Student: Which surface does this nanobody cover on its target, a toxin from Pseudomonadota? Both chains are numbered sequentially, without antibody numbering.

Target: MTGERLCILRLTSQAEADLEEIWLYGESEWSAAQADRYVDGLMAVLNLLCDMPGIARERMEFRPLVRIHPSGSHLIIYRMEEGGNLDVLRILGGCQNWRRLLEVLE

Starting nanobody: EVQLVESGGGLVQAGGSLRLSCAASGFTFNIYSMTWYRQAPGKEREWVAAINRNGVTLYADSVKGRFTISRDNSKNTVYLQMNSLKPEDTAVYYCNVLAYIGPGTYQSYWGQGTQVTVSS

In silico complex, binder last:
Amino acid sequence: MTGERLCILRLTSQAEADLEEIWLYGESEWSAAQADRYVDGLMAVLNLLCDMPGIARERMEFRPLVRIHPSGSHLIIYRMEEGGNLDVLRILGGCQNWRRLLEVLE
Amino acid sequence: EVQLVESGGGLVQAGGSLRLSCAASGFTFNIYSMTWYRQAPGKEREWVAAINRNGVTLYADSVKGRFTISRDNSKNTVYLQMNSLKPEDTAVYYCNVLAYIGPGTYQSYWGQGTQVTVSS
Repeated sequence: MTGERLCILRLTSQAEADLEEIWLYGESEWSAAQADRYVDGLMAVLNLLCDMPGIARERMEFRPLVRIHPSGSHLIIYRMEEGGNLDVLRILGGCQNWRRLLEVLE
Repeated sequence: EVQLVESGGGLVQAGGSLRLSCAASGFTFNIYSMTWYRQAPGKEREWVAAINRNGVTLYADSVKGRFTISRDNSKNTVYLQMNSLKPEDTAVYYCNVLAYIGPGTYQSYWGQGTQVTVSS
């Protein structure tokens, strides 16, 4: 391995909003430093998914077909684009009604 | 062109220390989080430590208290001080940045890695 695989990670507008909500919640409940740590952890997991996107199976029960991978208290909802780039569709709390939220992604 | 070059790896006995460096170029270093990962033979690459632009650090549980990540923005360099090394720390260590390239869009860049071998 020479590190030659370059991945482009794309967050949808909704996923960006999800990250902002996560940061604001962490800042209000704990601190800016803790919110930074949590979001940095999420970004580190997203980076690993970019490198090894097949670690989570496709979930055939949803449209569009998505992959789901946990990070901390959240679930990363993503899919592979043509060409191997990673699209992050949502970052949802593990206790939310995420199945219902995914049903409106179409 | 983004480039990341790791150095400082080597062979060390258990309980020893090493300091890794990652020299970065081709991007505005001081505004990005920098992250160390490692990959042992036959295992998946794993996250080790991260430091954001404000110096806030985060560590994997397996290295907390033993490893310290730091950065020197004047040298565009991130460091990993590894103390109390164990054989299970044996891996290739990689430096990484997720570089912003447009709205919601990041490109992942990896260095070529530096080998750390901890003998028992």

Tutor: It covers a strand around target residues C7 to L11 and a helical face around R37 to L48. The binder's CDR3 pairs with the strand, backbone to backbone, while CDR2 and the framework meet the helix. All structures and outcomes here are computed by a model, not measured.

Student: Each trial is compared with the incumbent, the best design so far. What does Y106T in CDR3 do?

Tutor: It is predicted to destabilize the complex greatly. The tyrosine pairs with the backbone of target L9 and nestles against L9, L11 and M43. With threonine, the model cannot place the binder reliably. A short side chain probably leaves that hydrophobic patch uncovered.

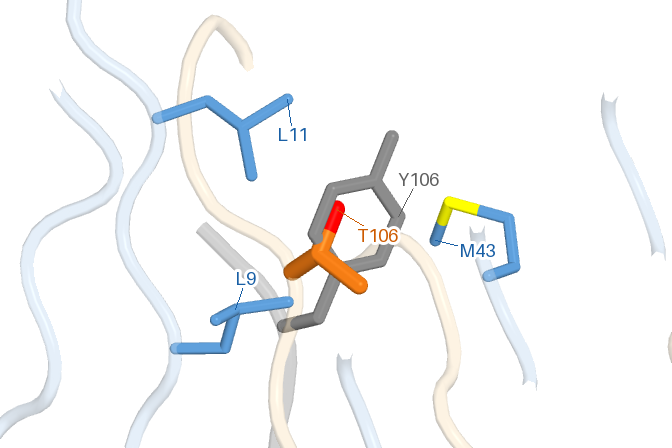
Binder Y106T near target L9, L11 and M43, with the old side chain gray, the new one orange and target residues blue. The close-ups each come from a single predicted structure, whose polar contacts are dashed; the discussion ignores those that don't recur across predictions.

Student: And S33D in CDR1?

Tutor: The calculation disfavors it. The serine only grazes target D40, and the variant's placement is uncertain. Aspartate may bring two negative charges too close.

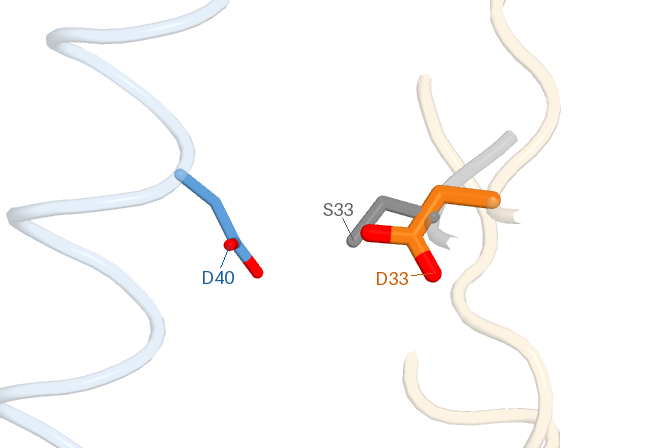
Binder S33D near target D40.

Student: What about I101F in CDR3?

Tutor: It is expected to be a much weaker binder. The isoleucine just brushes target I8, and the variant has no dependable docking. So faint a contact does not explain the loss.

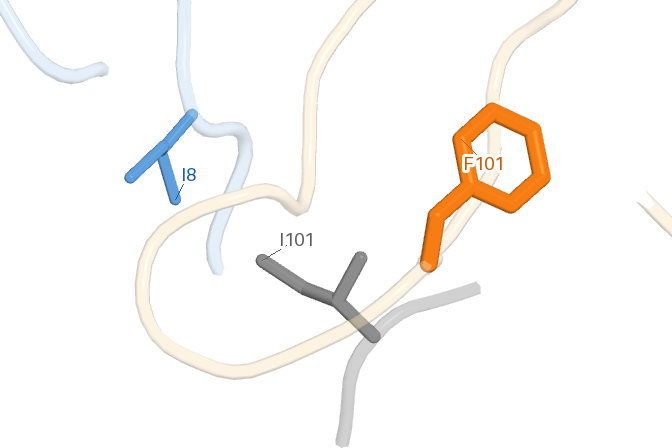
Binder I101F near target I8, overlaid on the earlier design's pose.

Student: Suppose CDR3 takes G104L, T105I and S108K together?

Tutor: The modelled interaction gets far weaker. In the incumbent, G104 hydrogen-bonds through its backbone to target L11 and E16, T105 rests on target R10, and S108 bonds to target N47 and the C7 backbone. The variant finds no clear position, and no single replacement can be blamed.

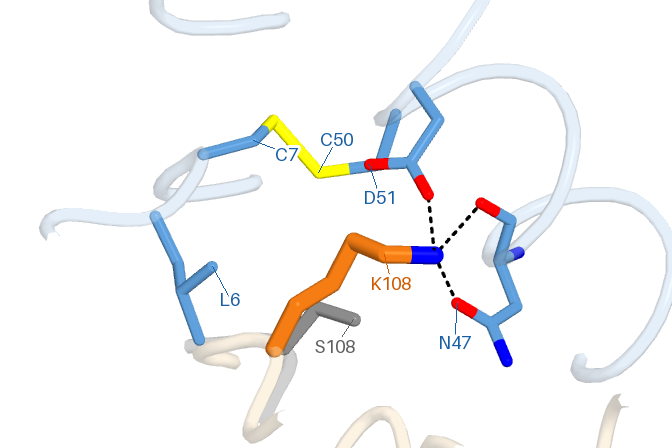
Binder S108K near target L6, C7, N47, C50 and D51.

Student: How does Y106R fare?

Tutor: It is expected to reduce affinity sharply. The model no longer settles on an arrangement. Arginine is long, but its charge presumably suits target L9, L11 and M43 poorly compared with an aromatic ring.

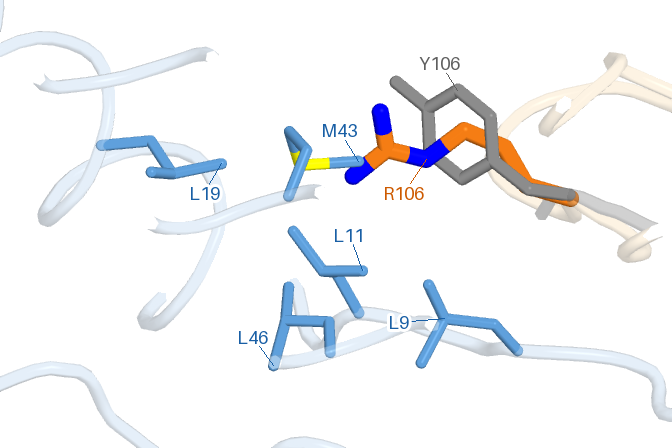
Binder Y106R near target L9, L11, L19, M43 and L46, overlaid on the earlier design's pose.

Student: And S108V alone?

Tutor: The calculation strongly disfavors it, and the binder's placement becomes doubtful. Valine lacks the hydroxyl for hydrogen bonding to target N47, and its branch may crowd the pairing with target C7.

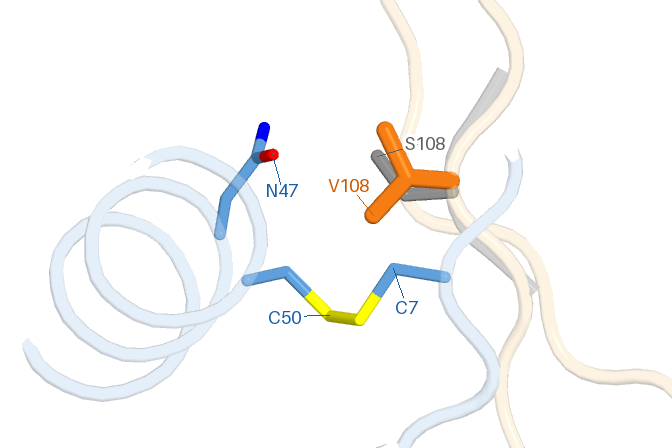
Binder S108V near target C7, N47 and C50.

Student: What happens with G104E?

Tutor: It is expected to be a far weaker binder, with no trustworthy docking. The glycine's backbone bonds to target L11 and E16, so a glutamate here might be repelled by E16.

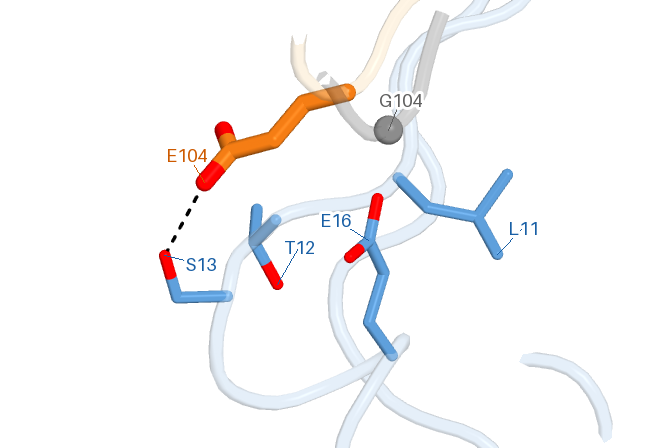
Binder G104E near target L11, T12, S13 and E16.

Student: And Y109G, at the end of CDR3?

Tutor: The modelled interaction gets weaker. The tyrosine lies against target L6, and the variant's position is unresolved. Glycine removes that nonpolar surface and may also loosen the loop.

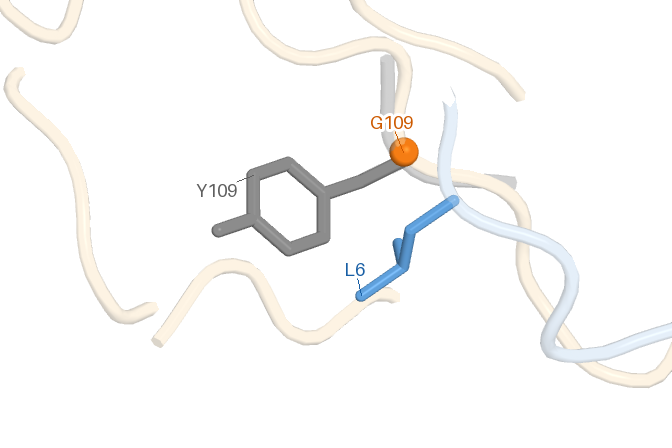
Binder Y109G near target L6.

Student: What about T57I in CDR2?

Tutor: It is predicted to stabilize the complex and joins the incumbent. Threonine and isoleucine make the same backbone hydrogen bond to target R37, so the contacts leave the gain unexplained.

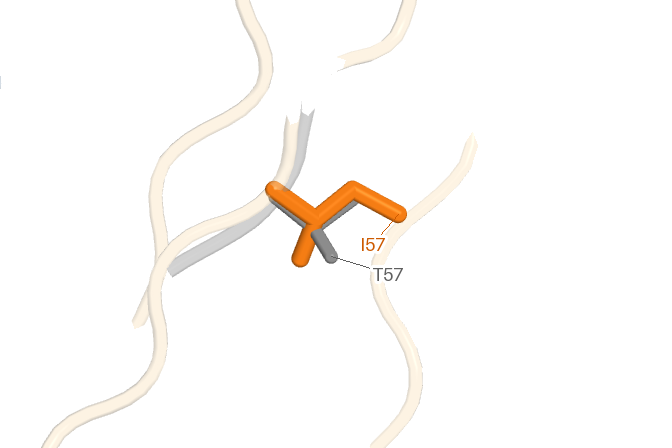
Binder T57I, with no target residue close enough to draw.

Student: Now F29D in CDR1, V56G in CDR2 and G104R in CDR3?

Tutor: Together they are expected to enhance affinity, and all are carried forward. Binder position 29 makes no lasting contact either way, and V56G gives up packing on target A33 and R37. The arginine keeps the backbone pairing with target L11, adds a hydrogen bond to that backbone, and lies along L11, T12, S13 and E16.

Elsewhere, binder Y32 reaches target D40 and M43, binder N52 switches from target D36 to D40, and binder I57 loses its bond to target R37. A positive charge near target E16 plausibly helps, but the replacements share the credit.

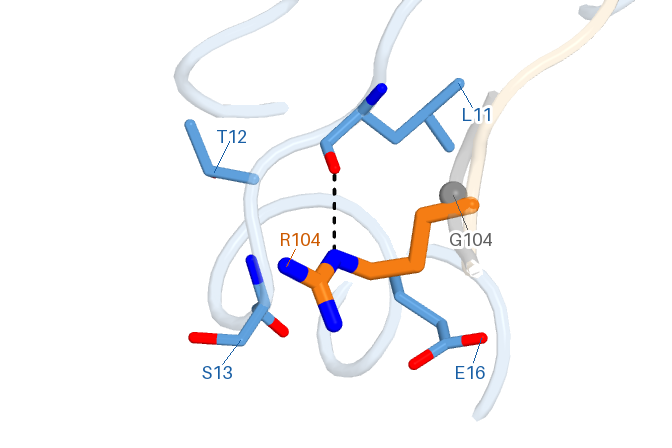
Binder G104R near target L11, T12, S13 and E16.

Student: What follows from N52Y, R104I and T105W?

Tutor: They are predicted to destabilize the complex substantially. Binder Y52 bonds to the backbone of target D40, in place of the asparagine's bond to that residue. W105 leans on target I8 and R10, which threonine only skims. I104 keeps the backbone pairing and touches target E16, but loses the arginine's extra bond and its packing on target L11 to S13. That loss may outweigh the new contacts, though it is not isolated.

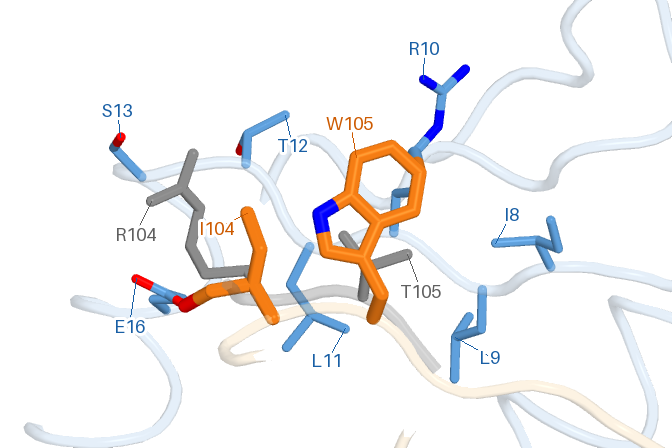
Binder R104I and T105W near target I8, L9, R10, L11, T12, S13 and E16.

Student: And P103R in CDR3?

Tutor: The calculation favors it, and this design becomes the incumbent. Neither residue touches the target consistently, so the effect looks indirect. Binder W110 now pairs with the backbone of target R5, binder Q107 meets target L6, and binder L98 shifts from target L9 to M43, although binder Y32 loses its bond to target D40. Removing proline may let the loop sit better along the strand.

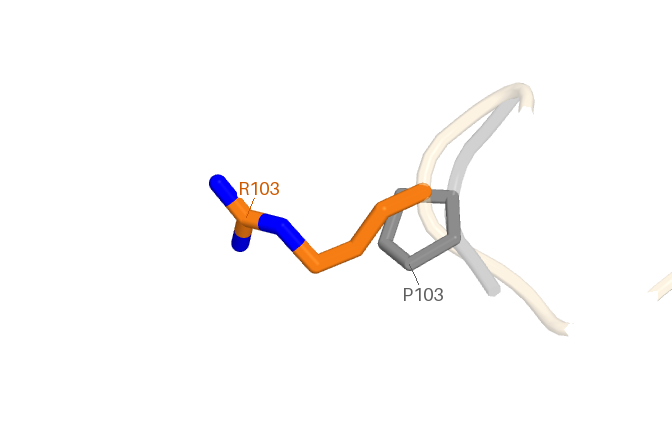
Binder P103R, with no target residue close enough to draw.

Student: How about R53S in CDR2, with Q107E and S108Q in CDR3?

Tutor: The combination is expected to reduce affinity considerably. Binder position 53 stays out of steady contact. E107 trades packing on target L6 for a salt bridge with target R5, while Q108 keeps the pairing with target C7 and engages N47 more extensively. However, binder W110 loses its pairing with target R5 and its packing on N47. The new polar contacts may come at the cost of the overall fit.

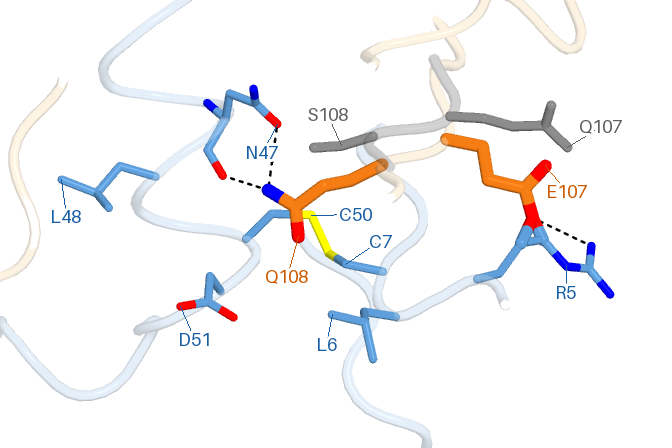
Binder S108Q and Q107E near target R5, L6, C7, N47, L48, C50 and D51.

Student: What does Y106W do?

Tutor: It is expected to be a weaker binder. Tryptophan retains the backbone pairing and the packing on target L9, L11 and M43. The contacts show no cause, though the larger ring may fit less comfortably.

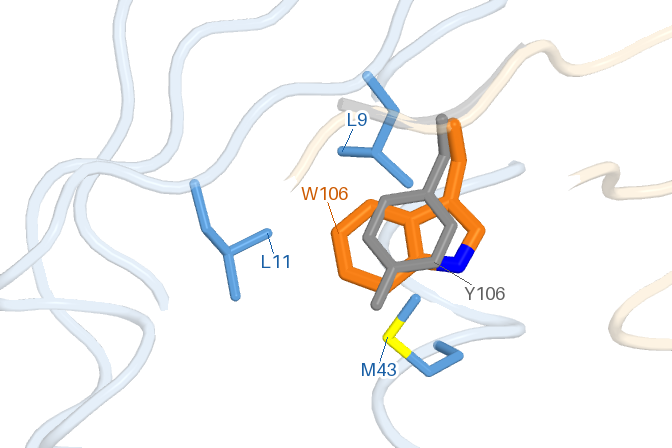
Binder Y106W near target L9, L11 and M43.

Student: And R104M, Y106V and Y109Q together?

Tutor: The modelled interaction gets much weaker, and no reliable arrangement emerges. These replace the side chains covering target L11 to E16, the L9 and M43 patch, and L6, respectively. Losing the ring at binder position 106 could suffice, judging by Y106T, but the effects cannot be separated.

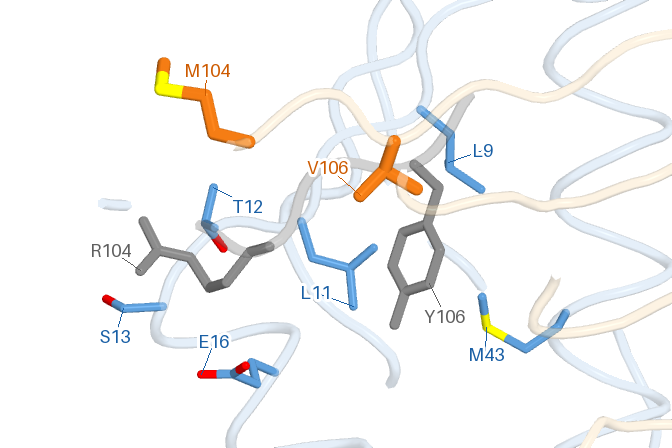
Binder R104M and Y106V near target L9, L11, T12, S13, E16 and M43, overlaid on the earlier design's pose.

Student: What about L98Y in CDR3?

Tutor: It is predicted to destabilize the complex severely. The leucine sits against target M43, and with tyrosine the model is unsure where the binder goes. The space between strand and helix may be too tight for the ring.

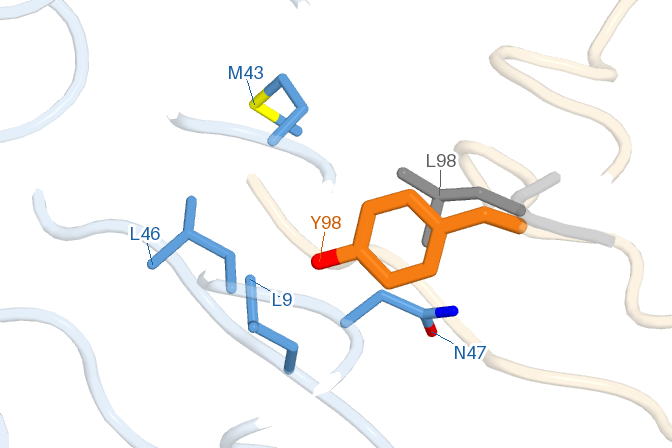
Binder L98Y near target L9, M43, L46 and N47.

Student: And Y106F?

Tutor: The calculation disfavors it. Phenylalanine keeps the backbone pairing and the packing on target L9 and M43, but not on L11. Binder R103 gains a salt bridge with target E16, binder I101 meets target I8, and binder L98 moves back to target L9, while binder Q107 and Y109 leave target L6. Tyrosine's hydroxyl may help set the loop's position.

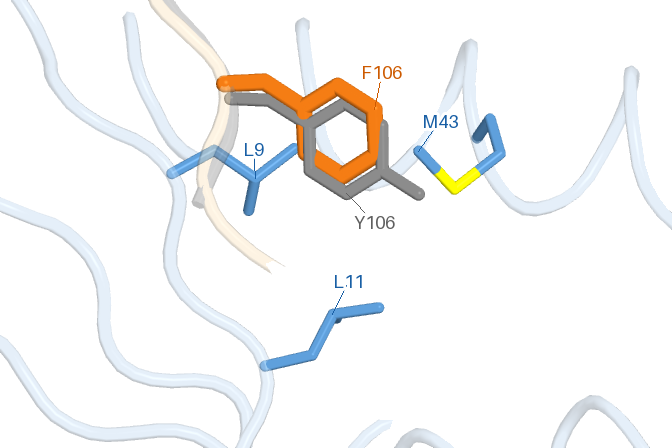
Binder Y106F near target L9, L11 and M43.

Student: Which design comes out best?

Tutor: The one carrying F29D, V56G, T57I, P103R and G104R. It is expected to be a much stronger binder than the starting nanobody, and the model is confident of its interface.

Final nanobody: EVQLVESGGGLVQAGGSLRLSCAASGFTDNIYSMTWYRQAPGKEREWVAAINRNGGILYADSVKGRFTISRDNSKNTVYLQMNSLKPEDTAVYYCNVLAYIGRRTYQSYWGQGTQVTVSS

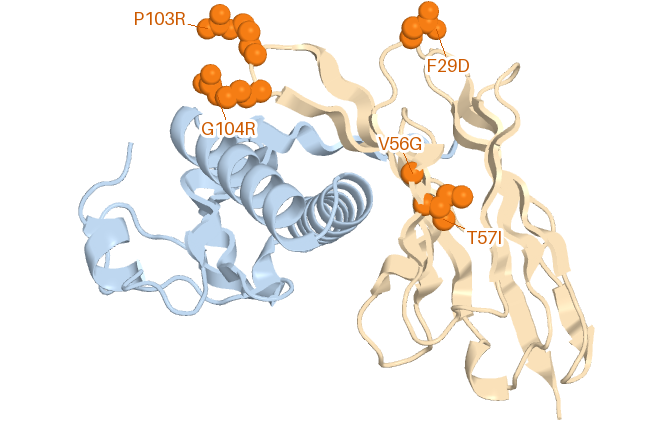
The whole final complex, with the target pale blue, the binder pale orange and side chains that differ from the start as orange spheres.

Student: So what does this target want from a binder?

Tutor: The predictions favor backbone pairing along its exposed strand, with binder positions 104, 106, 108 and 110 facing target L11, L9, C7 and R5. On the binder, they prefer tyrosine at 106 for the hydrophobic patch, a small polar serine at 108, leucine at 98 against target M43, and tyrosine at 109 against target L6. Arginine is preferred over proline at 103 and appears to suit 104, though it is never introduced there alone.

On the helix, binder Y37 and N96 hydrogen-bond to target N47, binder N52 bonds to target D40, and binder R45 forms a salt bridge with target D51. Of these, only N52 is varied, and only in combination.

The predictions argue against acidic residues at binder positions 33 and 104, aromatic rings at 98 and 101, valine at 108, glycine at 109, and especially a short or charged side chain at 106.